Designing a small binder for a putative pre-16S rRNA nuclease

A tryptophan stands on a helix of this target, a putative pre-16S rRNA nuclease from Pseudomonadota, beside a strand and a loop, with several arginines nearby. An 87-residue minibinder meets this surface with its first two helices.

Target: MPASAPRPRTVLAFDYGSVRIGVAVGSELTGSARPLATLAGRDWTAIGRLIDEWRPDACVVGVPRHADGSESETTRGALRFARQLDGRYGLPVATHDERLSSYAAAGRLAAAPASRRRSGPGLDAAAAALILESWFATVRNDPPCNSTPNA

Starting binder: MSEEEERVKRDVKILVDHMRIQLEILKEIPNLDPKIVEKIIDTHYENYRKLREAGASEEDLKKIKDVLDEYLDFLEEVEKEAKKRRQ

A model of the two together, with the target as the first chain:
Amino acid sequence: MPASAPRPRTVLAFDYGSVRIGVAVGSELTGSARPLATLAGRDWTAIGRLIDEWRPDACVVGVPRHADGSESETTRGALRFARQLDGRYGLPVATHDERLSSYAAAGRLAAAPASRRRSGPGLDAAAAALILESWFATVRNDPPCNSTPNA
Amino acid sequence: MSEEEERVKRDVKILVDHMRIQLEILKEIPNLDPKIVEKIIDTHYENYRKLREAGASEEDLKKIKDVLDEYLDFLEEVEKEAKKRRQ
């Protein structure tokens, strides 16, 4: 987890998947997040446009972990994606355990007719928003870590 | 526009969009407890206050209030449905 200066104000969150990536944006001030889009894979053009539009101070990538803390293939993909974000945009990137925030809520969103409509940003984007709200709650309760260079 | 003014405008846009999407989801939950909606409304009023203190414009504050009015209308409908279930 990168150490940072003062807590970021505007943050993009990603629900990483090899096929689809959900994206959300949030405000630390209000603790609220909104879904933005579901992307087909690692669409760096679309990600760049979202970063240009919202000018986030940091990113958060949701990472699934086994109960014993070990990594799965999805875990490794998410961590690689986080490194790519840092490398491309020079933004601090944190990781957050998706299992703490997303399963029950994502299931309810998947069942809801509104989440399946073309007018919405999609289920993966909604999951990214929940990840981000969970991360805001976690950061509020813990002090920021010291700055750490990329390893 | 200053960096802080831009940040506050982004904060407002994020909140308004969040509130609208959340309301759509809430409208699809059957047998919703009105007390849950009341707590959500309280949170939105708290965030409205934070944004006012952060210097949000009157135009931006109105956007939040307009969505809050939609939430109050929805609470009324949920209360009517809950009353029917008790009869």
């Amino acid at each position: 987890m990168p150490a940072s200066a003062p807590r970021p104000r505007t943050v993009l969150a990603f629900d990483y998947g090899s096929v689809r990536i959900g994206v959300a944006v949030g405000s630390e001030l209000t603790g609220s997040a909104r879904p933005l889009a579901t992307l087909a894979g690692r669409d760096w053009t679309a990600i760049g446009r979202l970063i240009d539009e919202w000018r986030p101070d940091a990113c958060v990538v949701g990472v699934p972990r086994h109960a014993d803390g070990s990594e799965s293939e999805t875990t490794r993909g998410a961590l690689r994606f986080a490194r790519q974000l840092d490398g491309r945009y020079g933004l601090p990137v944190a990781t957050h355990d998706e299992r703490l925030s997303s399963y029950a809520a994502a299931g309810r969103l998947a069942a809801a007719p509104a989440s399946r409509r073309r007018s919405g940003p999609g289920l993966d984007a909604a999951a990214a928003a929940l990840i981000l709200e969970s991360w805001f709650a976690t950061v509020r309760n813990d002090p920021p870590c010291n700055s750490t260079p990329n390893a | 526009m200053s960096e802080e003014e831009e940040r506050v405008k982004r904060d407002v846009k994020i909140l308004v969009d969040h509130m609208r999407i959340q309301l759509e989801i809430l409208k699809e939950i059957p047998n919703l407890d009105p007390k849950i909606v009341e707590k959500i409304i309280d949170t939105h009023y708290e965030n409205y206050r934070k944004l006012r203190e952060a210097g949000a414009s009157e135009e931006d504050l109105k956007k939040i209030k307009d969505v809050l009015d939609e939430y109050l209308d929805f609470l009324e409908e949920v209360e009517k449905e809950a009353k029917k279930r008790r009869q």

All structures and binding effects here are computed estimates that only experiments could confirm. Each mutant is made from the best design so far, called the parent, and compared with it.

The binder's I14, in its first helix, rests on the target's V25, G26, S27 and that tryptophan, W54. Does predicted binding drop with I14S? Yes, sharply, and the mutant has no reliable pose. Small, polar serine probably leaves this patch unfilled.

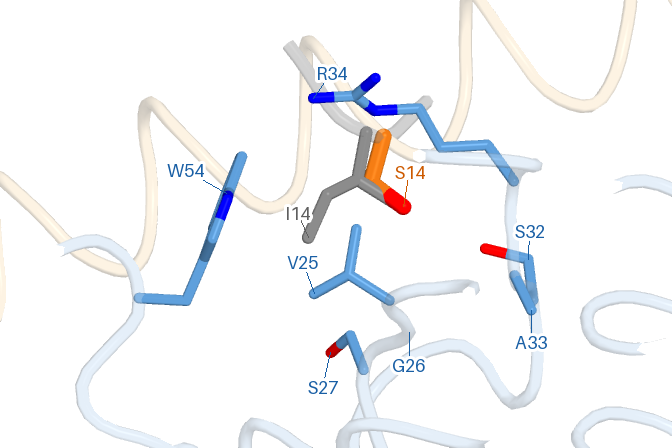
I14S near the target's V25, G26, S27 and W54, with the old side chain gray, the new one orange and target residues blue. Throughout, dashed lines are the polar contacts of just the one model drawn; the text goes by what most predictions agree on, which may be fewer bonds.

Is E4D with E6Y and N47L an improvement, where E4 and E6 form salt bridges with the target's R9 and R55, and second-helix N47 hydrogen-bonds to its T30 backbone? No, it is a large predicted step backward. D4 switches to the target's R7, Y6 finds no steady partner, and L47 keeps the packing but cannot make the hydrogen bond. Any of these could contribute.

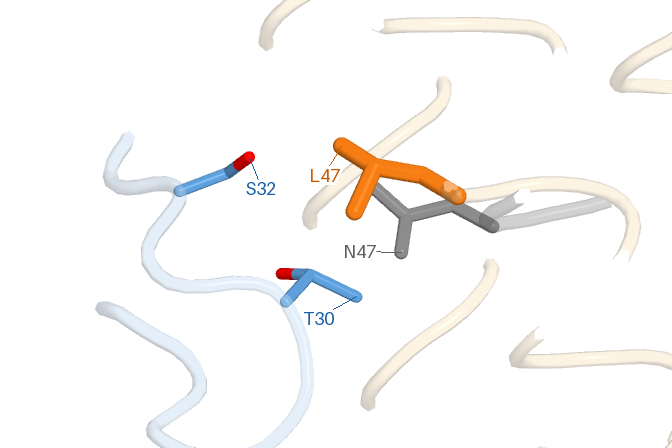
N47L beside the target's T30 and S32.

The binder's R7 pairs with the target's D57, R10 hydrogen-bonds to the W54 backbone, and D17 pairs with R34. Do R7K, R10Y and D17N together improve, impair or maintain binding? They likely impair it greatly. K7 keeps D57 and Y10 bonds to the target's E53 backbone, but neutral N17 loses its salt bridge. Both bridges to the target's R9 also vanish, so the cause may be shared.

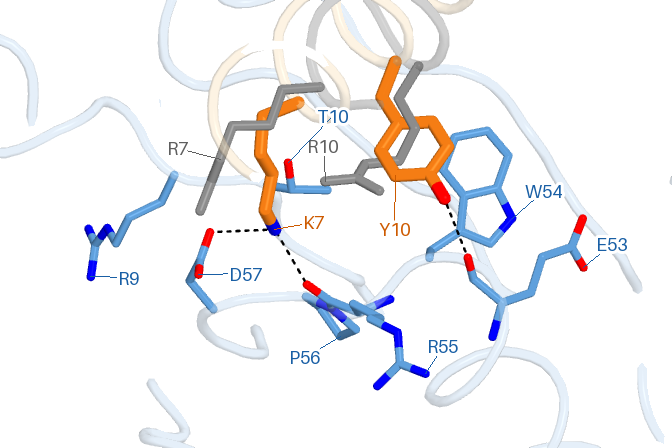
R7K and R10Y near the target's E53, W54, R55 and D57.

Should I14V be avoided, at the position lying on the target's V25, G26, S27 and W54? Yes, predicted binding falls steeply. Valine touches the same four residues, so the contacts alone do not explain it. One carbon fewer may mean a looser fit.

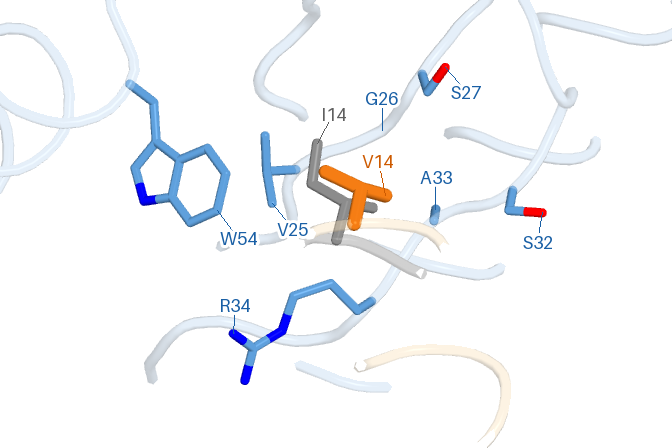
I14V against the target's V25, G26, S27 and W54.

The binder's E4 pairs with the target's R9, L15 grazes S32, and second-helix L51 rests on T30. After E4P, L15R and L51I, does binding go down? Yes, a long way in the prediction, and no dependable pose emerges. Proline can disrupt a helix and arginine brings charge to a largely uncharged spot, but neither is tested alone.

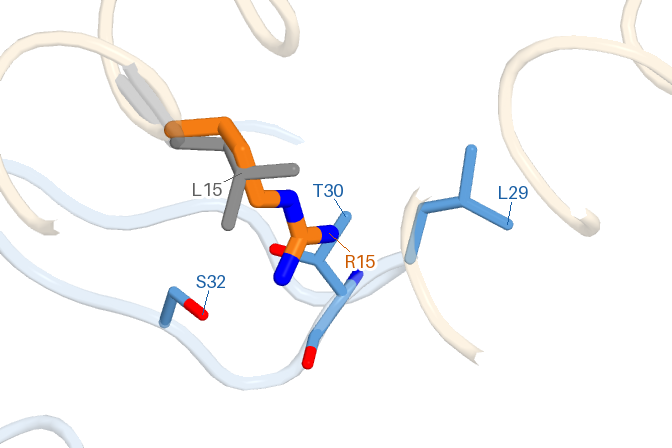
L15R, laid onto the parent's pose, near the target's L29, T30 and S32.

Consider E6Q, R7K and I14V, at positions contacting the target's R55, D57 and W54 patch respectively. Do they raise, lower or preserve predicted binding? They lower it greatly. Q6 has no lasting contact, K7 shifts to the target's P8 and T10, and V14 loses S27. Since I14V alone is very costly, it could account for the result.

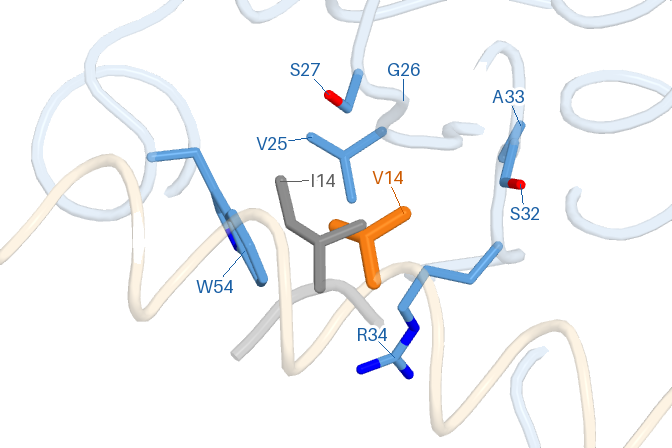
I14V with the target's V25, G26, S27 and W54.

Along the first helix, R10 bonds to the target's W54 backbone, I21 touches P35, and E28 touches P113. Does modelled binding drop with R10W, I21Q and E28V? Yes, heavily. W10 lies against the target's W54 and R55 without that hydrogen bond, Q21 stays on P35, and V28 loses steady contact. The missing bond is one possible cause among several.

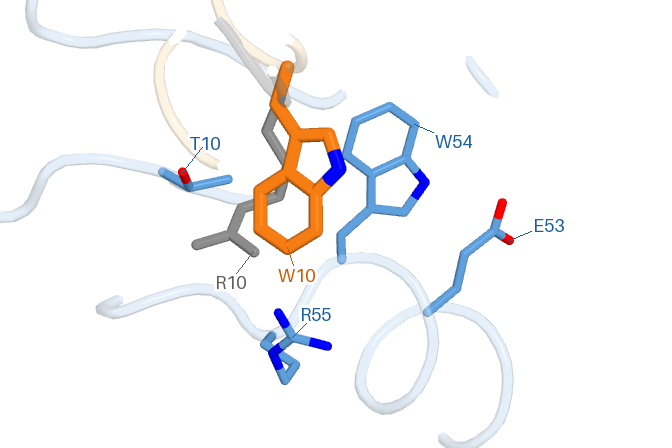
R10W near the target's W54 and R55.

The binder's E6 pairs with the target's R55, while K13 and I14 both touch W54. Is E6W with K13W and I14E an improvement? No, it is predicted to be far weaker, with no trustworthy pose. Burying glutamate at position 14 is a plausible cause, though the two bulky tryptophans may add to it.

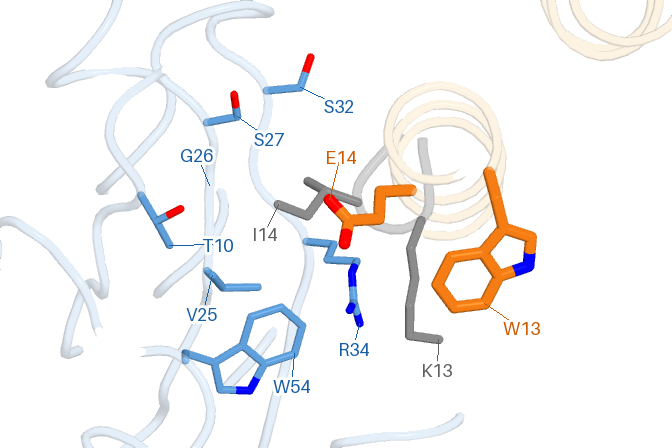
I14E and K13W around the target's V25, S27, R34 and W54.

Does K13T improve, impair or maintain binding, given that this lysine leans on the target's W54 and lies near its positive R34? It likely maintains it. Threonine only brushes W54, so either the lysine adds little or relief from repulsion offsets the lost packing. The parent is still the starting design.

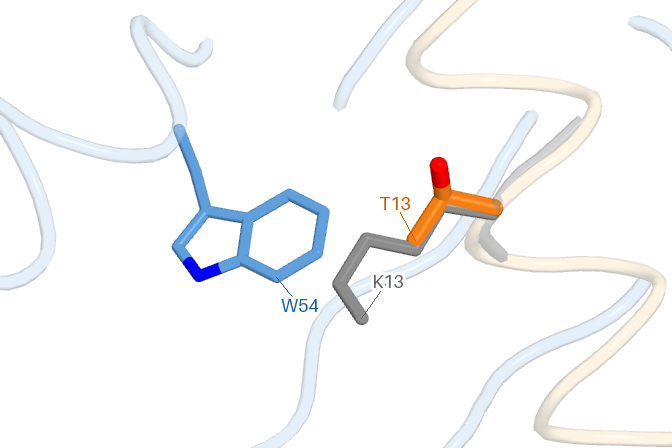
K13T beside the target's W54.

The binder's D17 pairs with the target's R34, I21 touches P35, and E28 touches P113. Should D17Y, I21F and E28L together be avoided? No, they boost predicted binding, and this mutant becomes the parent. Y17 covers the target's R34 and P35, F21 reaches from P35 to L109 and A126, and L28 meets A112. Broader nonpolar contact seems to outweigh the lost salt bridge, although no single mutation can take the credit.

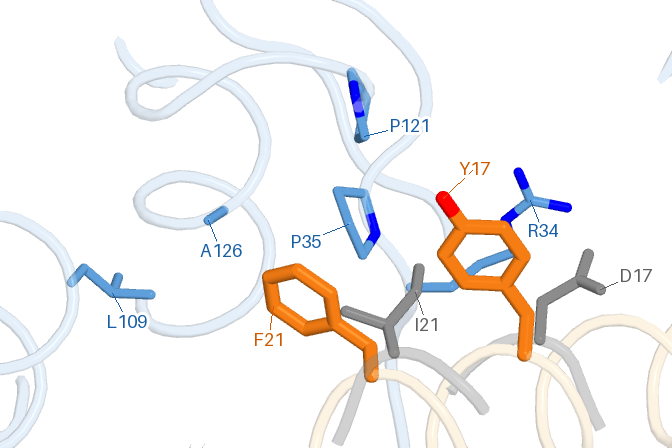
I21F and D17Y near the target's R34, P35, L109 and A126.

In this parent, R10 still lies on the target's W54 and bonds to its backbone. After R10E, does predicted binding go down? Yes, markedly. Glutamate still touches W54 but cannot donate a hydrogen bond to a backbone carbonyl. That loss probably matters, even though a negative charge might look suited to the target's nearby R55.

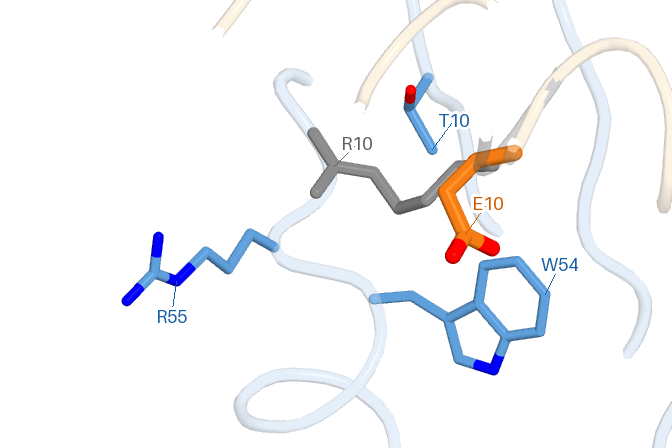
R10E near the target's T10, W54 and R55.

Consider L51Q, where the second helix rests on the target's T30. Does it raise, lower or preserve binding? It lowers it greatly in the model. Glutamine only skims the target's L29 and T30, and the salt bridges from the binder's E4 and D11 to R9 disappear. Leucine may help seat the whole binder against this loop.

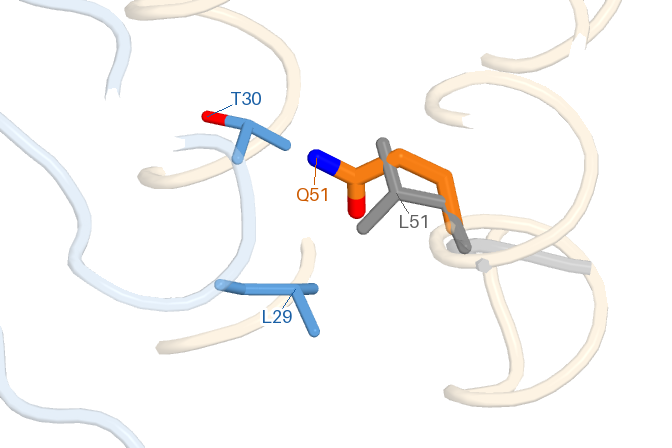
L51Q beside the target's L29 and T30.

The binder's R10 bonds to the target's W54 backbone, H18 bonds to E133 and the A33 backbone, and I29, in a loop, touches R108. Does predicted binding drop with R10M, H18L and I29V? Yes, severely, with no reliable pose. Methionine and leucine cannot supply those hydrogen bonds, a likely reason, although the three effects cannot be separated.

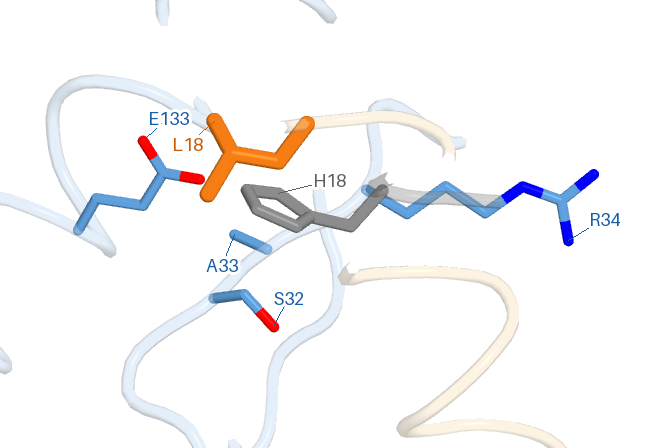
H18L near the target's S32, A33 and E133.

Is L15F an improvement, at a position that only grazes the target's T30 and S32? No, it is predicted to be on par, and the parent stays. The ring settles on T30, while the binder's K50 loses a hydrogen bond to the target's L29 backbone. These changes may cancel.

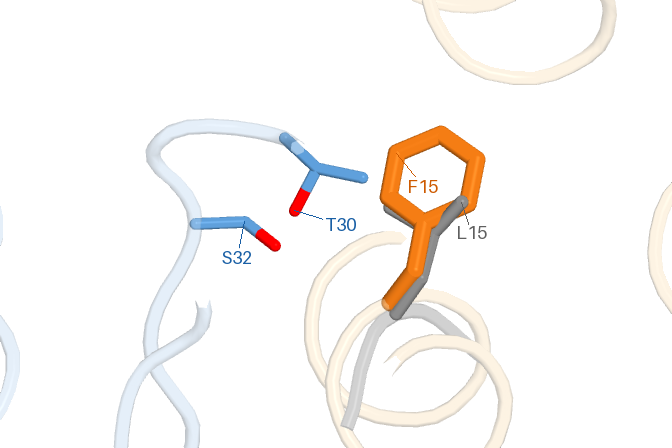
L15F beside the target's T30 and S32.

The binder's D11 pairs with the target's R9, hydrogen-bonds to S27 and touches L29. Does D11T improve, impair or maintain binding? It likely impairs it, though less than the other losses. Threonine keeps the S27 and L29 contacts but has no charge for R9, which the binder's E4 also leaves. Charge pairing therefore seems useful here.

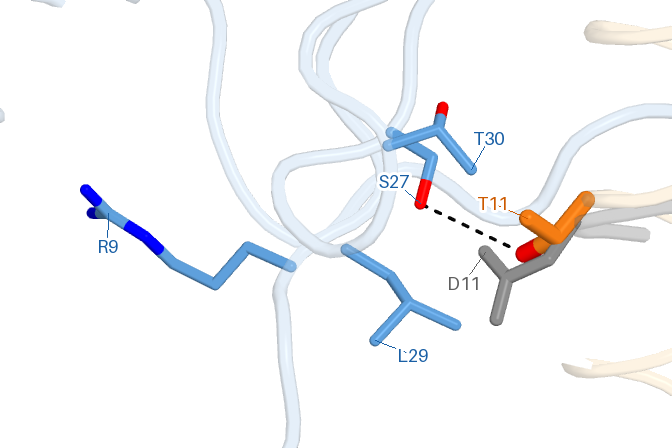
D11T near the target's R9, S27 and L29.

Should R7Y be avoided, where the parent's arginine lies against the target's R9? No, it boosts predicted binding and is carried forward. Tyrosine packs against the target's R9 and D57 and hydrogen-bonds to D57, while the binder's R10 gains a bond to T10. A neutral ring probably suits an arginine neighbor better than another positive charge does.

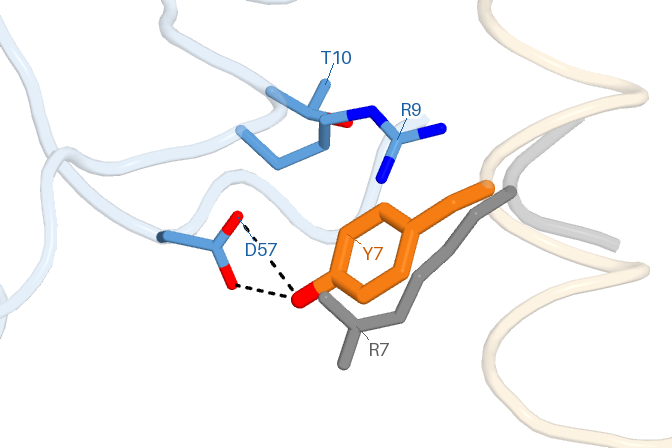
R7Y near the target's R9, T10 and D57.

That mutant is the best design overall, carrying R7Y, D17Y, I21F and E28L, and is predicted to bind better than the start.

Final binder: MSEEEEYVKRDVKILVYHMRFQLEILKLIPNLDPKIVEKIIDTHYENYRKLREAGASEEDLKKIKDVLDEYLDFLEEVEKEAKKRRQ

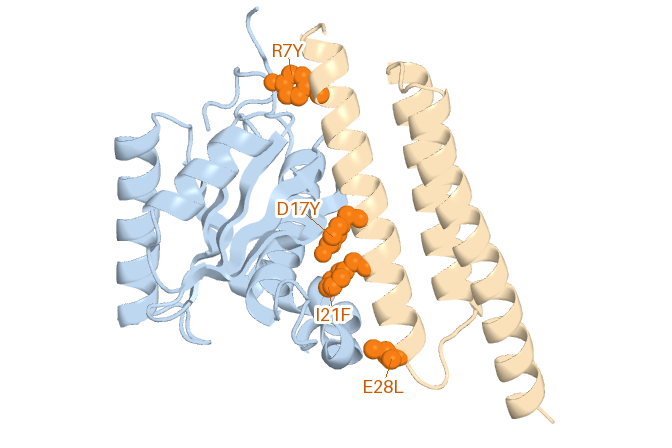
The final complex, with the target pale blue, the binder pale orange and side chains that differ from the start as orange spheres.

What does this target want from a binder? The predictions favor isoleucine at binder position 14, filling the patch formed by the target's V25, G26, S27 and W54. Around it they favor arginine at 10 for the W54 backbone, aspartate at 11 for R9 and S27, and leucine at 51 on T30. Tyrosine at 7 suits the target's R9 and D57. Aromatic rings at 17 and 21 over the target's R34, P35 and A126, with leucine at 28, are favored as a set. The binder's H18 and N47 make hydrogen bonds that look worth keeping, though neither is changed alone.

Binder positions 13 and 15 each tolerate the one change tested singly. The predictions argue against smaller or polar side chains at 14, glutamate at 10, glutamine at 51, and giving up the charge at 11.